The target is the nucleotidyl transferase AbiEii toxin of a Bacteroides type IV toxin-antitoxin system.

Target sequence: MVKVPFSMENSWFSGNSVLTTYVLDELLGTKLRALYQRKKGRDLFDLYKALSTTEVDPEIIVRCYKRYMDFSVSKPPTYKQFMQNMESKMIDPDFMGDMENLLHSDEIYDIQKAYEIVKEKIIDRLIE

Starting minibinder: NISPAERRIMRRLADAFLAAKEKGDEKKIQEVLEEVLRLYREDGNFIRNLFAFLKSSNYTAEQIADFARRLQEYFDEQEEGGFLSAIIDFSNQ

This is the structural model for those sequences.
Amino acid sequence: MVKVPFSMENSWFSGNSVLTTYVLDELLGTKLRALYQRKKGRDLFDLYKALSTTEVDPEIIVRCYKRYMDFSVSKPPTYKQFMQNMESKMIDPDFMGDMENLLHSDEIYDIQKAYEIVKEKIIDRLIE
Amino acid sequence: NISPAERRIMRRLADAFLAAKEKGDEKKIQEVLEEVLRLYREDGNFIRNLFAFLKSSNYTAEQIADFARRLQEYFDEQEEGGFLSAIIDFSNQ
């Protein structure tokens, strides 16, 4: 976890928020764990949206993920296990359709593109 | 546009969370998280407004992050989407 020094007050921001960096990377690490551990397509959407609309640090995200998995399971998944899990989800109607009723009527969501981006930026960092 | 009544509720919840966290009172923590979720279900803007309130108040970044982490975990456990999106939307304002 990256910590902000006490003397760097985050009370009034313009532009990139220190709170944004500190909080968001941590939350995305937790979301990556959720993506693996459950079958909810909204977890993929959340990761994709963060990567495409904010500045986040994939190395910190993966570090947080690994820490959370170490607390949650006796043996965190390997890259191959993570990818097999995702390949199964990408053909599962419940996973693929999870966002159907959550999107605003004018939102365009390409789940295949989202998976490719999340894989490239985050999941591929699980390769040893 | 957070009303005085809403600000009082948000302060009470944040202070209760922090006090419970310091004491390790997990039952009280869960009660706070549950109430936040209930309020979010009544008003879809509640999370965004809560974090705007926290940012404009005397809470530290660490305190805000701790609250955010526990809320996201609770929302996920309760199968409630939208928490991370609300934080992203708040962060982009």
């Amino acid at each position: 976890m990256v910590k902000v020094p006490f003397s760097m007050e985050n009370s009034w921001f313009s532009g990139n928020s220190v709170l944004t960096t500190y909080v968001l990377d941590e939350l995305l690490g937790t979301k990556l764990r959720a993506l693996y551990q459950r079958k909810k397509g909204r977890d993929l959407f959340d990761l994709y949206k963060a990567l495409s609309t904010t500045e986040v640090d994939p190395e910190i995200i993966v570090r947080c993920y690994k820490r959370y998995m170490d607390f949650s399971v006796s043996k965190p998944p390997t890259y191959k296990q993570f990818m097999q899990n995702m390949e199964s989800k990408m053909i599962d109607p419940d996973f693929m359709g999870d966002m159907e009723n959550l999107l605003h009527s004018d939102e365009i969501y390409d789940i295949q593109k989202a998976y490719e981006i999340v894989k490239e930026k985050i999941i591929d960092r699980l390769i040893e | 546009n957070i009303s005085p009544a809403e600000r009082r509720i948000m302060r009470r919840l944040a202070d209760a969370f922090l006090a419970a966290k310091e004491k390790g009172d997990e039952k009280k923590i869960q009660e706070v998280l549950e109430e936040v979720l209930r309020l979010y279900r009544e008003d879809g803007n509640f999370i965004r407004n809560l974090f705007a309130f926290l940012k404009s108040s005397n809470y530290t970044a660490e305190q805000i992050a701790d609250f955010a982490r526990r809320l996201q975990e609770y929302f996920d456990e309760q199968e409630e989407g939208g928490f991370l999106s609300a934080i992203i939307d708040f962060s982009n304002q």

All structures and binding outcomes here are computed predictions, not measurements.

## Candidate 1

Problem: The starting binder is the first template. Its Leu84 rests against target Leu27, Lys31 and Asp46, its Glu73 grazes target Thr30 and Arg33, and its Lys55 lacks steady contact. With Lys55Ser, Glu73Gln and Leu84Tyr, is binding tightened or loosened?

Solution: Loosened, by prediction, so the template stays. No reliable complex emerges. Tyrosine may crowd the leucine's site, but no swap is isolated.

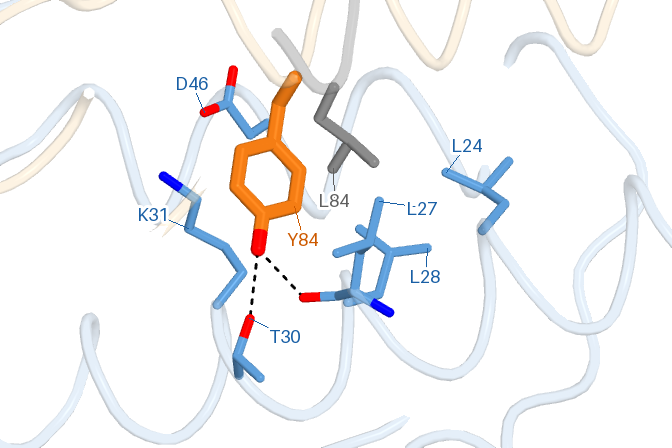
Leu84Tyr is shown with the old side chain gray, the new orange, and target residues, including Leu27, Lys31 and Asp46, blue. Dashes in these pictures mark polar contacts in a single prediction; the text goes by what most predictions agree on, which may be fewer bonds.

## Candidate 2

Problem: Binder Ile64 touches target Leu19. Could Ile64Leu cost some grip?

Solution: No, predicted grip is about the same, and the template stands. Leucine keeps that contact, probably because its size and greasiness are similar.

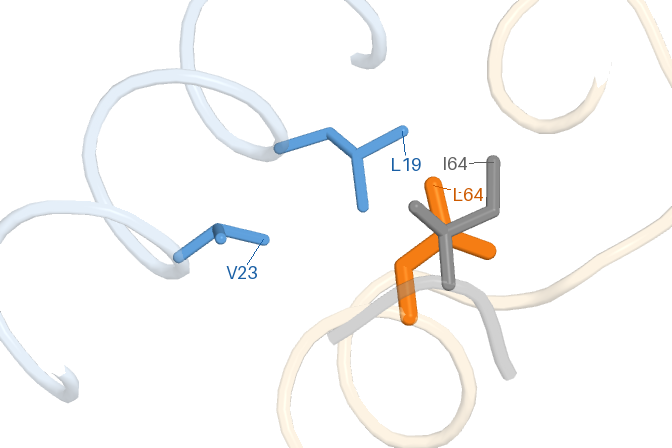
Ile64Leu appears beside target Leu19 and Val23.

## Candidate 3

Problem: Binder loop residue Glu79 forms a salt bridge with target Lys40, while binder Phe90 has no steady partner. Would Glu79Asp with Phe90Leu mature affinity?

Solution: Yes, predicted affinity rises, making this the template. Aspartate bridges to target Lys40 and Arg42, which may help, though either swap could be responsible.

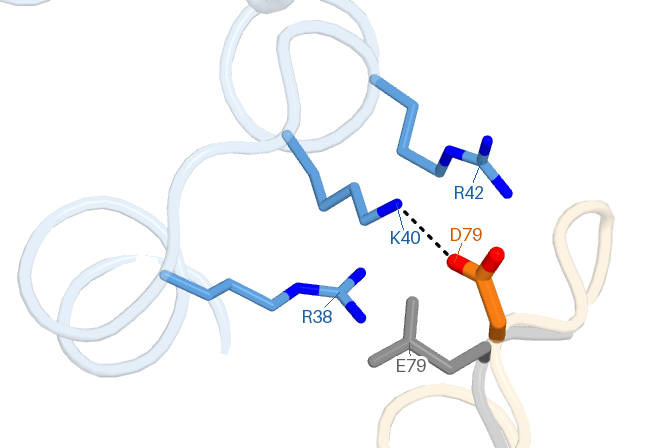
Glu79Asp appears with target Arg38, Lys40 and Arg42.

## Candidate 4

Problem: Binder Ser91 lies against target Thr20. Does Ser91Gln tighten or loosen binding?

Solution: Seemingly neither, in the model, so serine stays. Glutamine adds hydrogen bonds to target Thr21, perhaps offset by the cost of immobilizing a longer side chain.

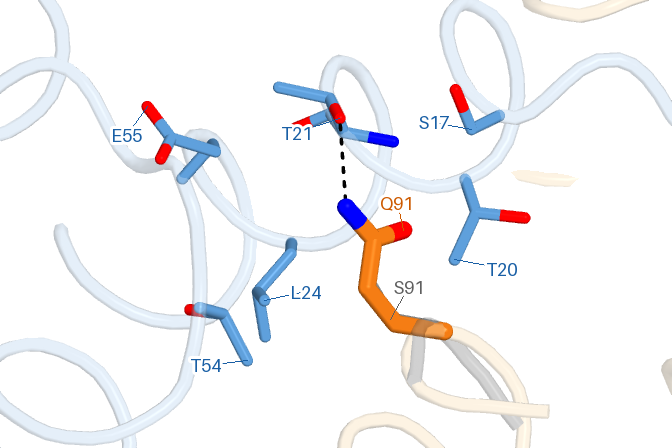
Ser91Gln appears near target Thr20, Thr21 and Thr54.

## Candidate 5

Problem: Asp76, on binder helix 4, forms salt bridges with target Lys31 and Arg38, near the like-charged target Asp43. Could Asp76Tyr cost some grip?

Solution: Yes, predicted grip loosens greatly. The binder shifts, and tyrosine meets target Arg42, Asp46 and Leu102. Losing the salt bridges probably outweighs any relief from repulsion.

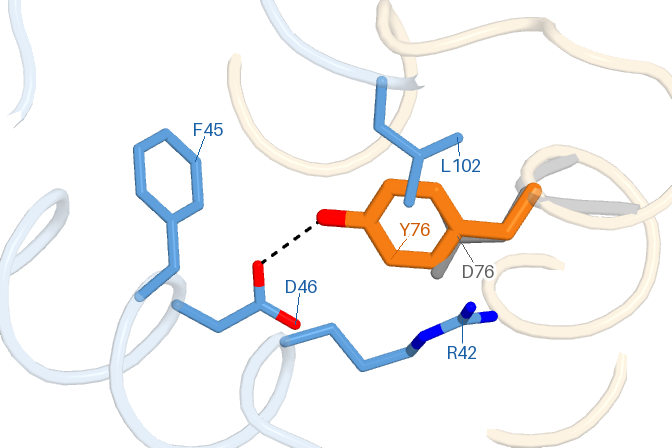
Asp76Tyr appears with target Arg42, Asp46 and Leu102, the old binder overlaid on the new pose.

## Candidate 6

Problem: Binder Ala61 touches target Met8, Leu19 and Tyr22, sharing the last with binder Ala65. Binder Asp79 pairs with target Lys40 and Arg42. Would Ala61Leu, Ala65Tyr and Asp79Trp mature affinity?

Solution: No, predicted affinity erodes sharply, with no trustworthy bound arrangement. Bulk replacing the alanines may hold helix 4 off the target, though lost charge could also matter.

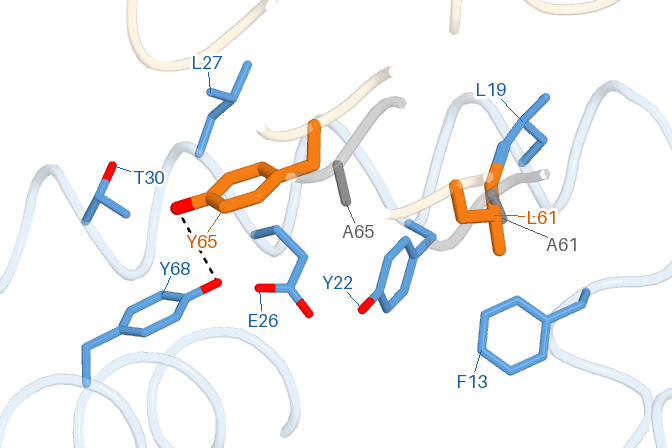
Ala65Tyr and Ala61Leu appear near target Leu19, Tyr22 and Glu26.

## Candidate 7

Problem: Binder Lys55 touches target Asn16 and Leu19 and hydrogen-bonds to Thr20. Binder Gln72 touches target Lys31 and hydrogen-bonds to Leu27's backbone and Thr30. Binder Asp79 retains its salt bridges. With Lys55Ile, Gln72Met and Asp79Gly, is binding tightened or loosened?

Solution: Tightened, by prediction, and this becomes the template. Isoleucine covers target Asn16, Leu19 and Thr20, methionine lies along target Leu27, Thr30 and Lys31, and glycine only skims target Arg42. Nonpolar packing plausibly repays the lost polar bonds, but the credit cannot be divided.

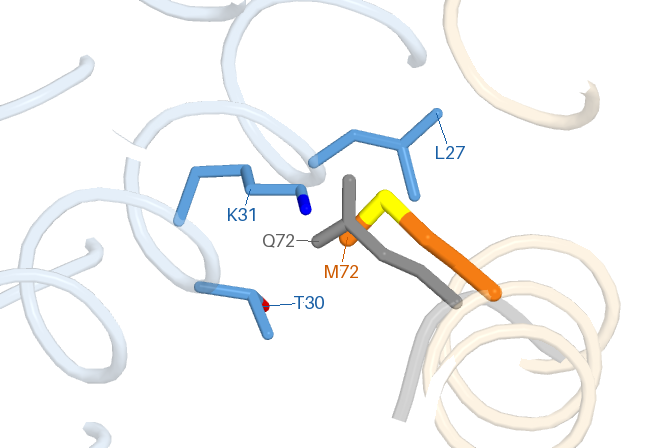
Gln72Met appears with target Leu27, Thr30 and Lys31.

## Candidate 8

Problem: Binder Asn92 hydrogen-bonds to target Thr54 and the Thr53 backbone. Could Asn92Asp cost some grip?

Solution: Yes, modelled grip loosens. Aspartate finds no lasting partner, and binder Ser91 releases target Thr54. The site may need asparagine's hydrogen-bond donor.

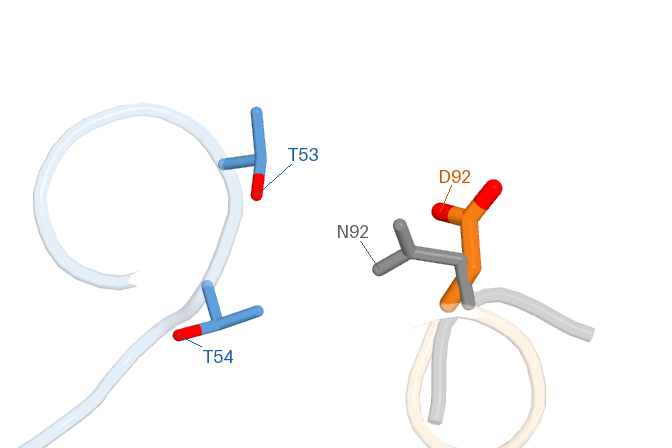
Asn92Asp appears beside target Thr53 and Thr54.

## Candidate 9

Problem: Binder Ile55 covers target Asn16, Leu19 and Thr20; binder Leu84 meets target Leu27, Lys31 and Asp46; binder Ser91 bonds to target Thr54. Would Ile55Tyr, Leu84Gln and Ser91Gln mature affinity?

Solution: No, computed affinity falls steeply. Tyrosine reaches target Val23 and binder Gln91 adds contacts, but binder Gln84 keeps only target Asp46. Losing nonpolar packing against target Leu27 is a possible cause.

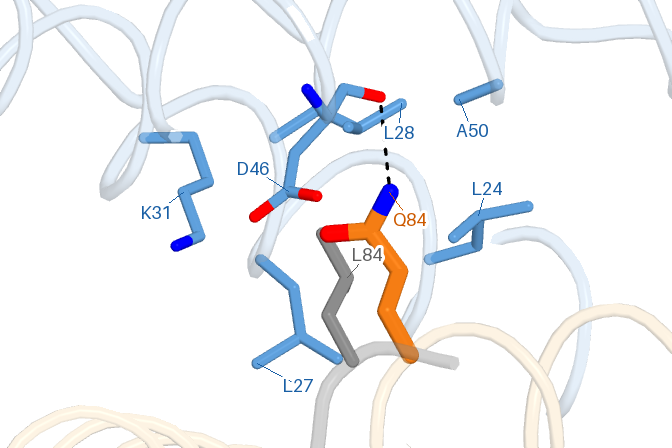
Leu84Gln appears with target Leu27, Lys31 and Asp46.

## Candidate 10

Problem: Binder Glu62 grazes target Tyr22, binder Ile88 nestles against target Leu24 and Ala50, and binder Asn92 bonds to target Thr53 and Thr54. Do Glu62Leu, Ile88Asn and Asn92Thr tighten or loosen binding?

Solution: They loosen it greatly, by prediction, leaving the binder's placement uncertain. Helix 5 may lose both a hydrophobic anchor and its terminal hydrogen bonds.

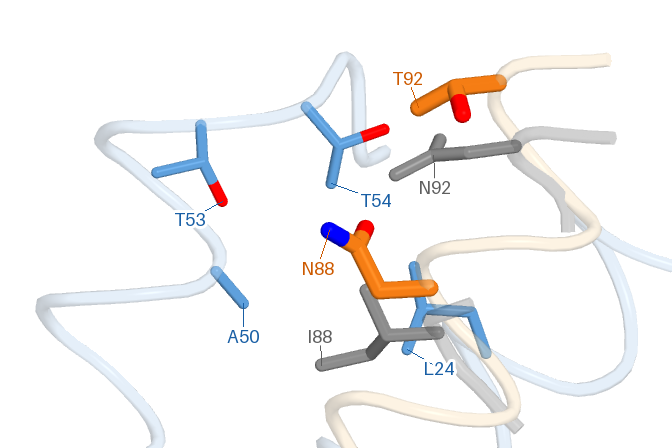
Ile88Asn and Asn92Thr appear with target Leu24, Ala50, Thr53 and Thr54.

## Candidate 11

Problem: Binder Ala61 touches target Tyr22, binder Leu84 meets target Leu27, Lys31 and Asp46, and binder Leu90 brushes target Thr20. Could Ala61Val, Leu84Trp and Leu90Asn cost some grip?

Solution: Yes, predicted grip is far weaker, and no dependable complex results. Tryptophan may be too large here, although the other swaps could contribute.

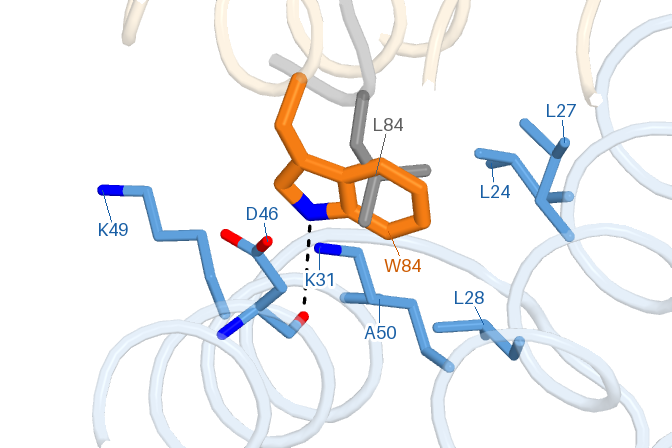
Leu84Trp appears among target Leu27, Leu28, Lys31 and Asp46.

## Candidate 12

Problem: Gly82, on binder helix 5, makes no lasting target contact. Would Gly82Ser mature affinity?

Solution: No, predicted affinity stays flat, and glycine remains. Serine also lacks a partner, which probably explains the indifference.

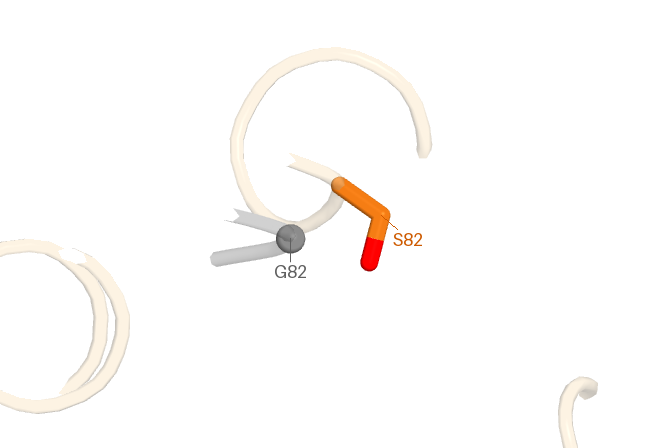
Gly82Ser appears with no target residue near enough to draw.

## Candidate 13

Problem: Binder Arg69 leans on target Thr30 and Tyr68, hydrogen-bonding to the latter. With Arg69Phe, is binding tightened or loosened?

Solution: Loosened, in the model. Phenylalanine keeps only target Thr30, while binder Ala65, Glu73 and Phe83 lose contacts. The rigid ring may disturb neighboring packing.

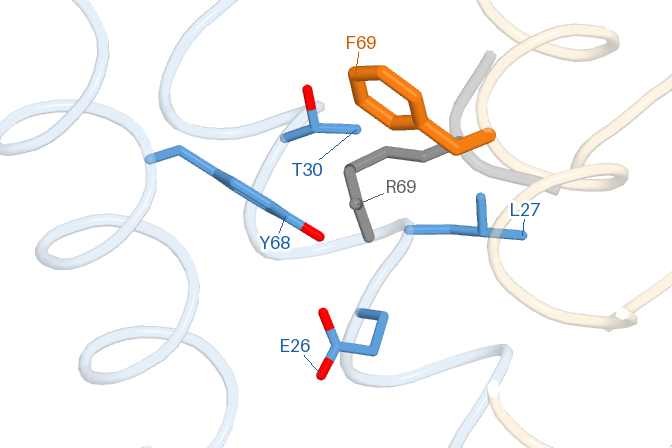
Arg69Phe appears near target Glu26, Thr30 and Tyr68.

## Candidate 14

Problem: The template's Arg69 still meets target Thr30 and Tyr68. Could Arg69Val cost some grip?

Solution: No, predicted grip tightens, and this becomes the template. Valine also keeps only target Thr30, which binder Met72 and Glu73 stop touching. The contacts do not explain the gain, though a compact side chain may fit more easily.

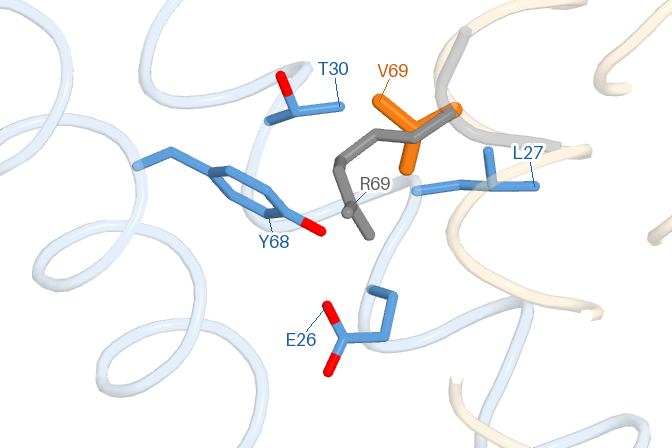
Arg69Val appears near target Glu26, Thr30 and Tyr68.

## Candidate 15

Problem: Binder Ile64 now touches target Val23, while binder loop residue Asn58 has no steady partner. Would Asn58Trp with Ile64Trp mature affinity?

Solution: No, predicted affinity erodes severely. Binder Trp64 spreads over target Leu19, Thr20 and Val23, but binder Ile55 loses target Thr20, and the hydrogen bonds to target Thr54 vanish. The ring may act as a wedge, though it is not tested alone.

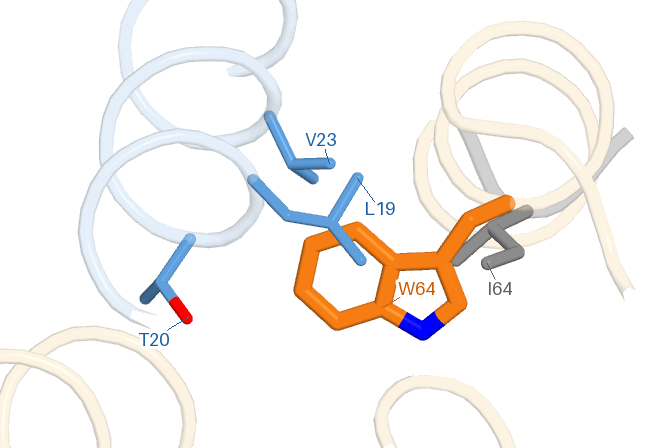
Ile64Trp appears with target Leu19, Thr20 and Val23.

## Candidate 16

Problem: Binder Glu62 grazes target Tyr22, binder Asp76 pairs with target Lys31 and Arg38, and binder Ser91 bonds to target Thr54. With Glu62Asp, Asp76Ser and Ser91Gln, is binding tightened or loosened?

Solution: Loosened, by prediction. The new residues' hydrogen-bond partners include target Tyr22, Arg38 and Thr21, respectively. These bonds probably cannot replace the lost salt bridges, and binder Asn92 also releases target Thr54.

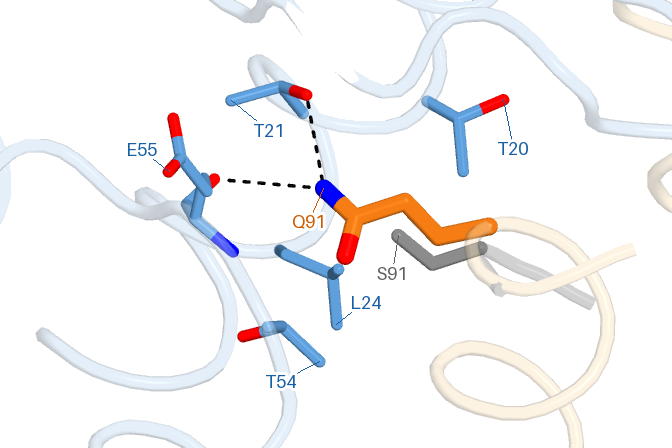
Ser91Gln appears with target Thr20, Thr21, Leu24 and Glu55.

## Candidate 17

Problem: Binder Leu84 now sits against target Leu27, Leu28 and Asp46. Could Leu84Met cost some grip?

Solution: No, modelled grip stays much as before, so leucine remains. Methionine keeps those contacts and adds target Lys31, while the binder's bonds to target Thr54 lapse. A flexible nonpolar chain apparently fits too.

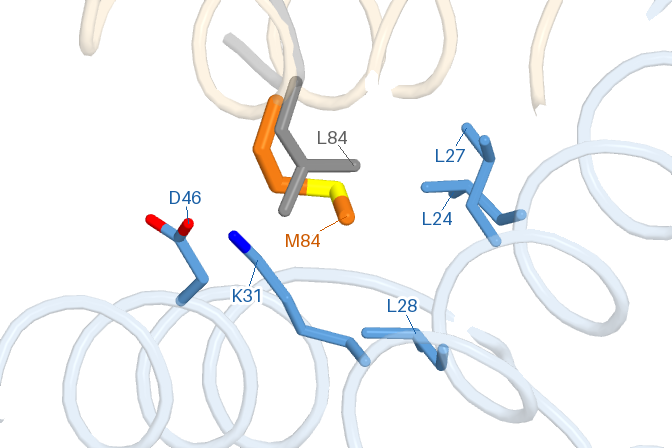
Leu84Met appears among target Leu27, Leu28, Lys31 and Asp46.

## What the predictions favor

Candidate 14 ranks best overall, with far better predicted binding than the start. It carries Lys55Ile, Arg69Val, Gln72Met, Glu79Gly and Phe90Leu.

Final sequence: NISPAERRIMRRLADAFLAAKEKGDEKKIQEVLEEVLRLYREDGNFIRNLFAFLISSNYTAEQIADFAVRLMEYFDEQGEGGFLSAIIDLSNQ

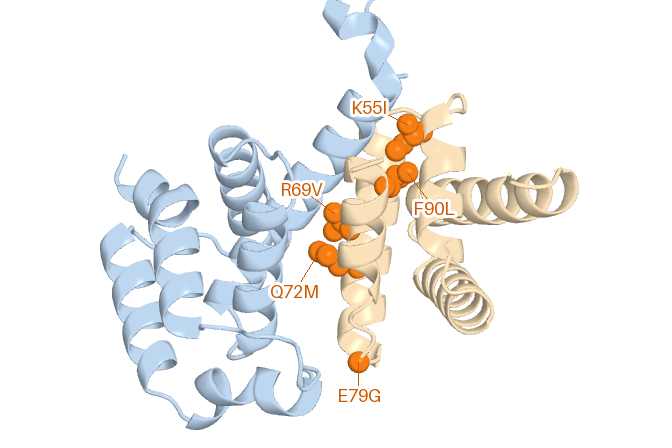
The final complex shows the target pale blue, the binder pale orange, and side chains differing from the start as orange spheres.

The predictions favor a nonpolar face on binder helices 4 and 5. Binder Ala68, Met72, Phe83, Leu84 and Ile87 gather around target Leu27, with leucine or methionine suiting position 84. Binder Ile88 covers target Leu24 and Ala50, while compact binder Val69 meets target Thr30. From helix 3, binder Ile55 extends the packing to target Leu19 and Thr20.

Polar anchors flank this face: an acid at binder position 76 for target Lys31 and Arg38, and a neutral amide at binder position 92 for target Thr53 and Thr54.

The predictions argue against removing those anchors or putting phenylalanine at binder position 69. Less certainly, because the swaps come in groups, they disfavor added bulk at binder positions 61, 64 and 65, aromatic rings at 84, and polar side chains at 84 and 88.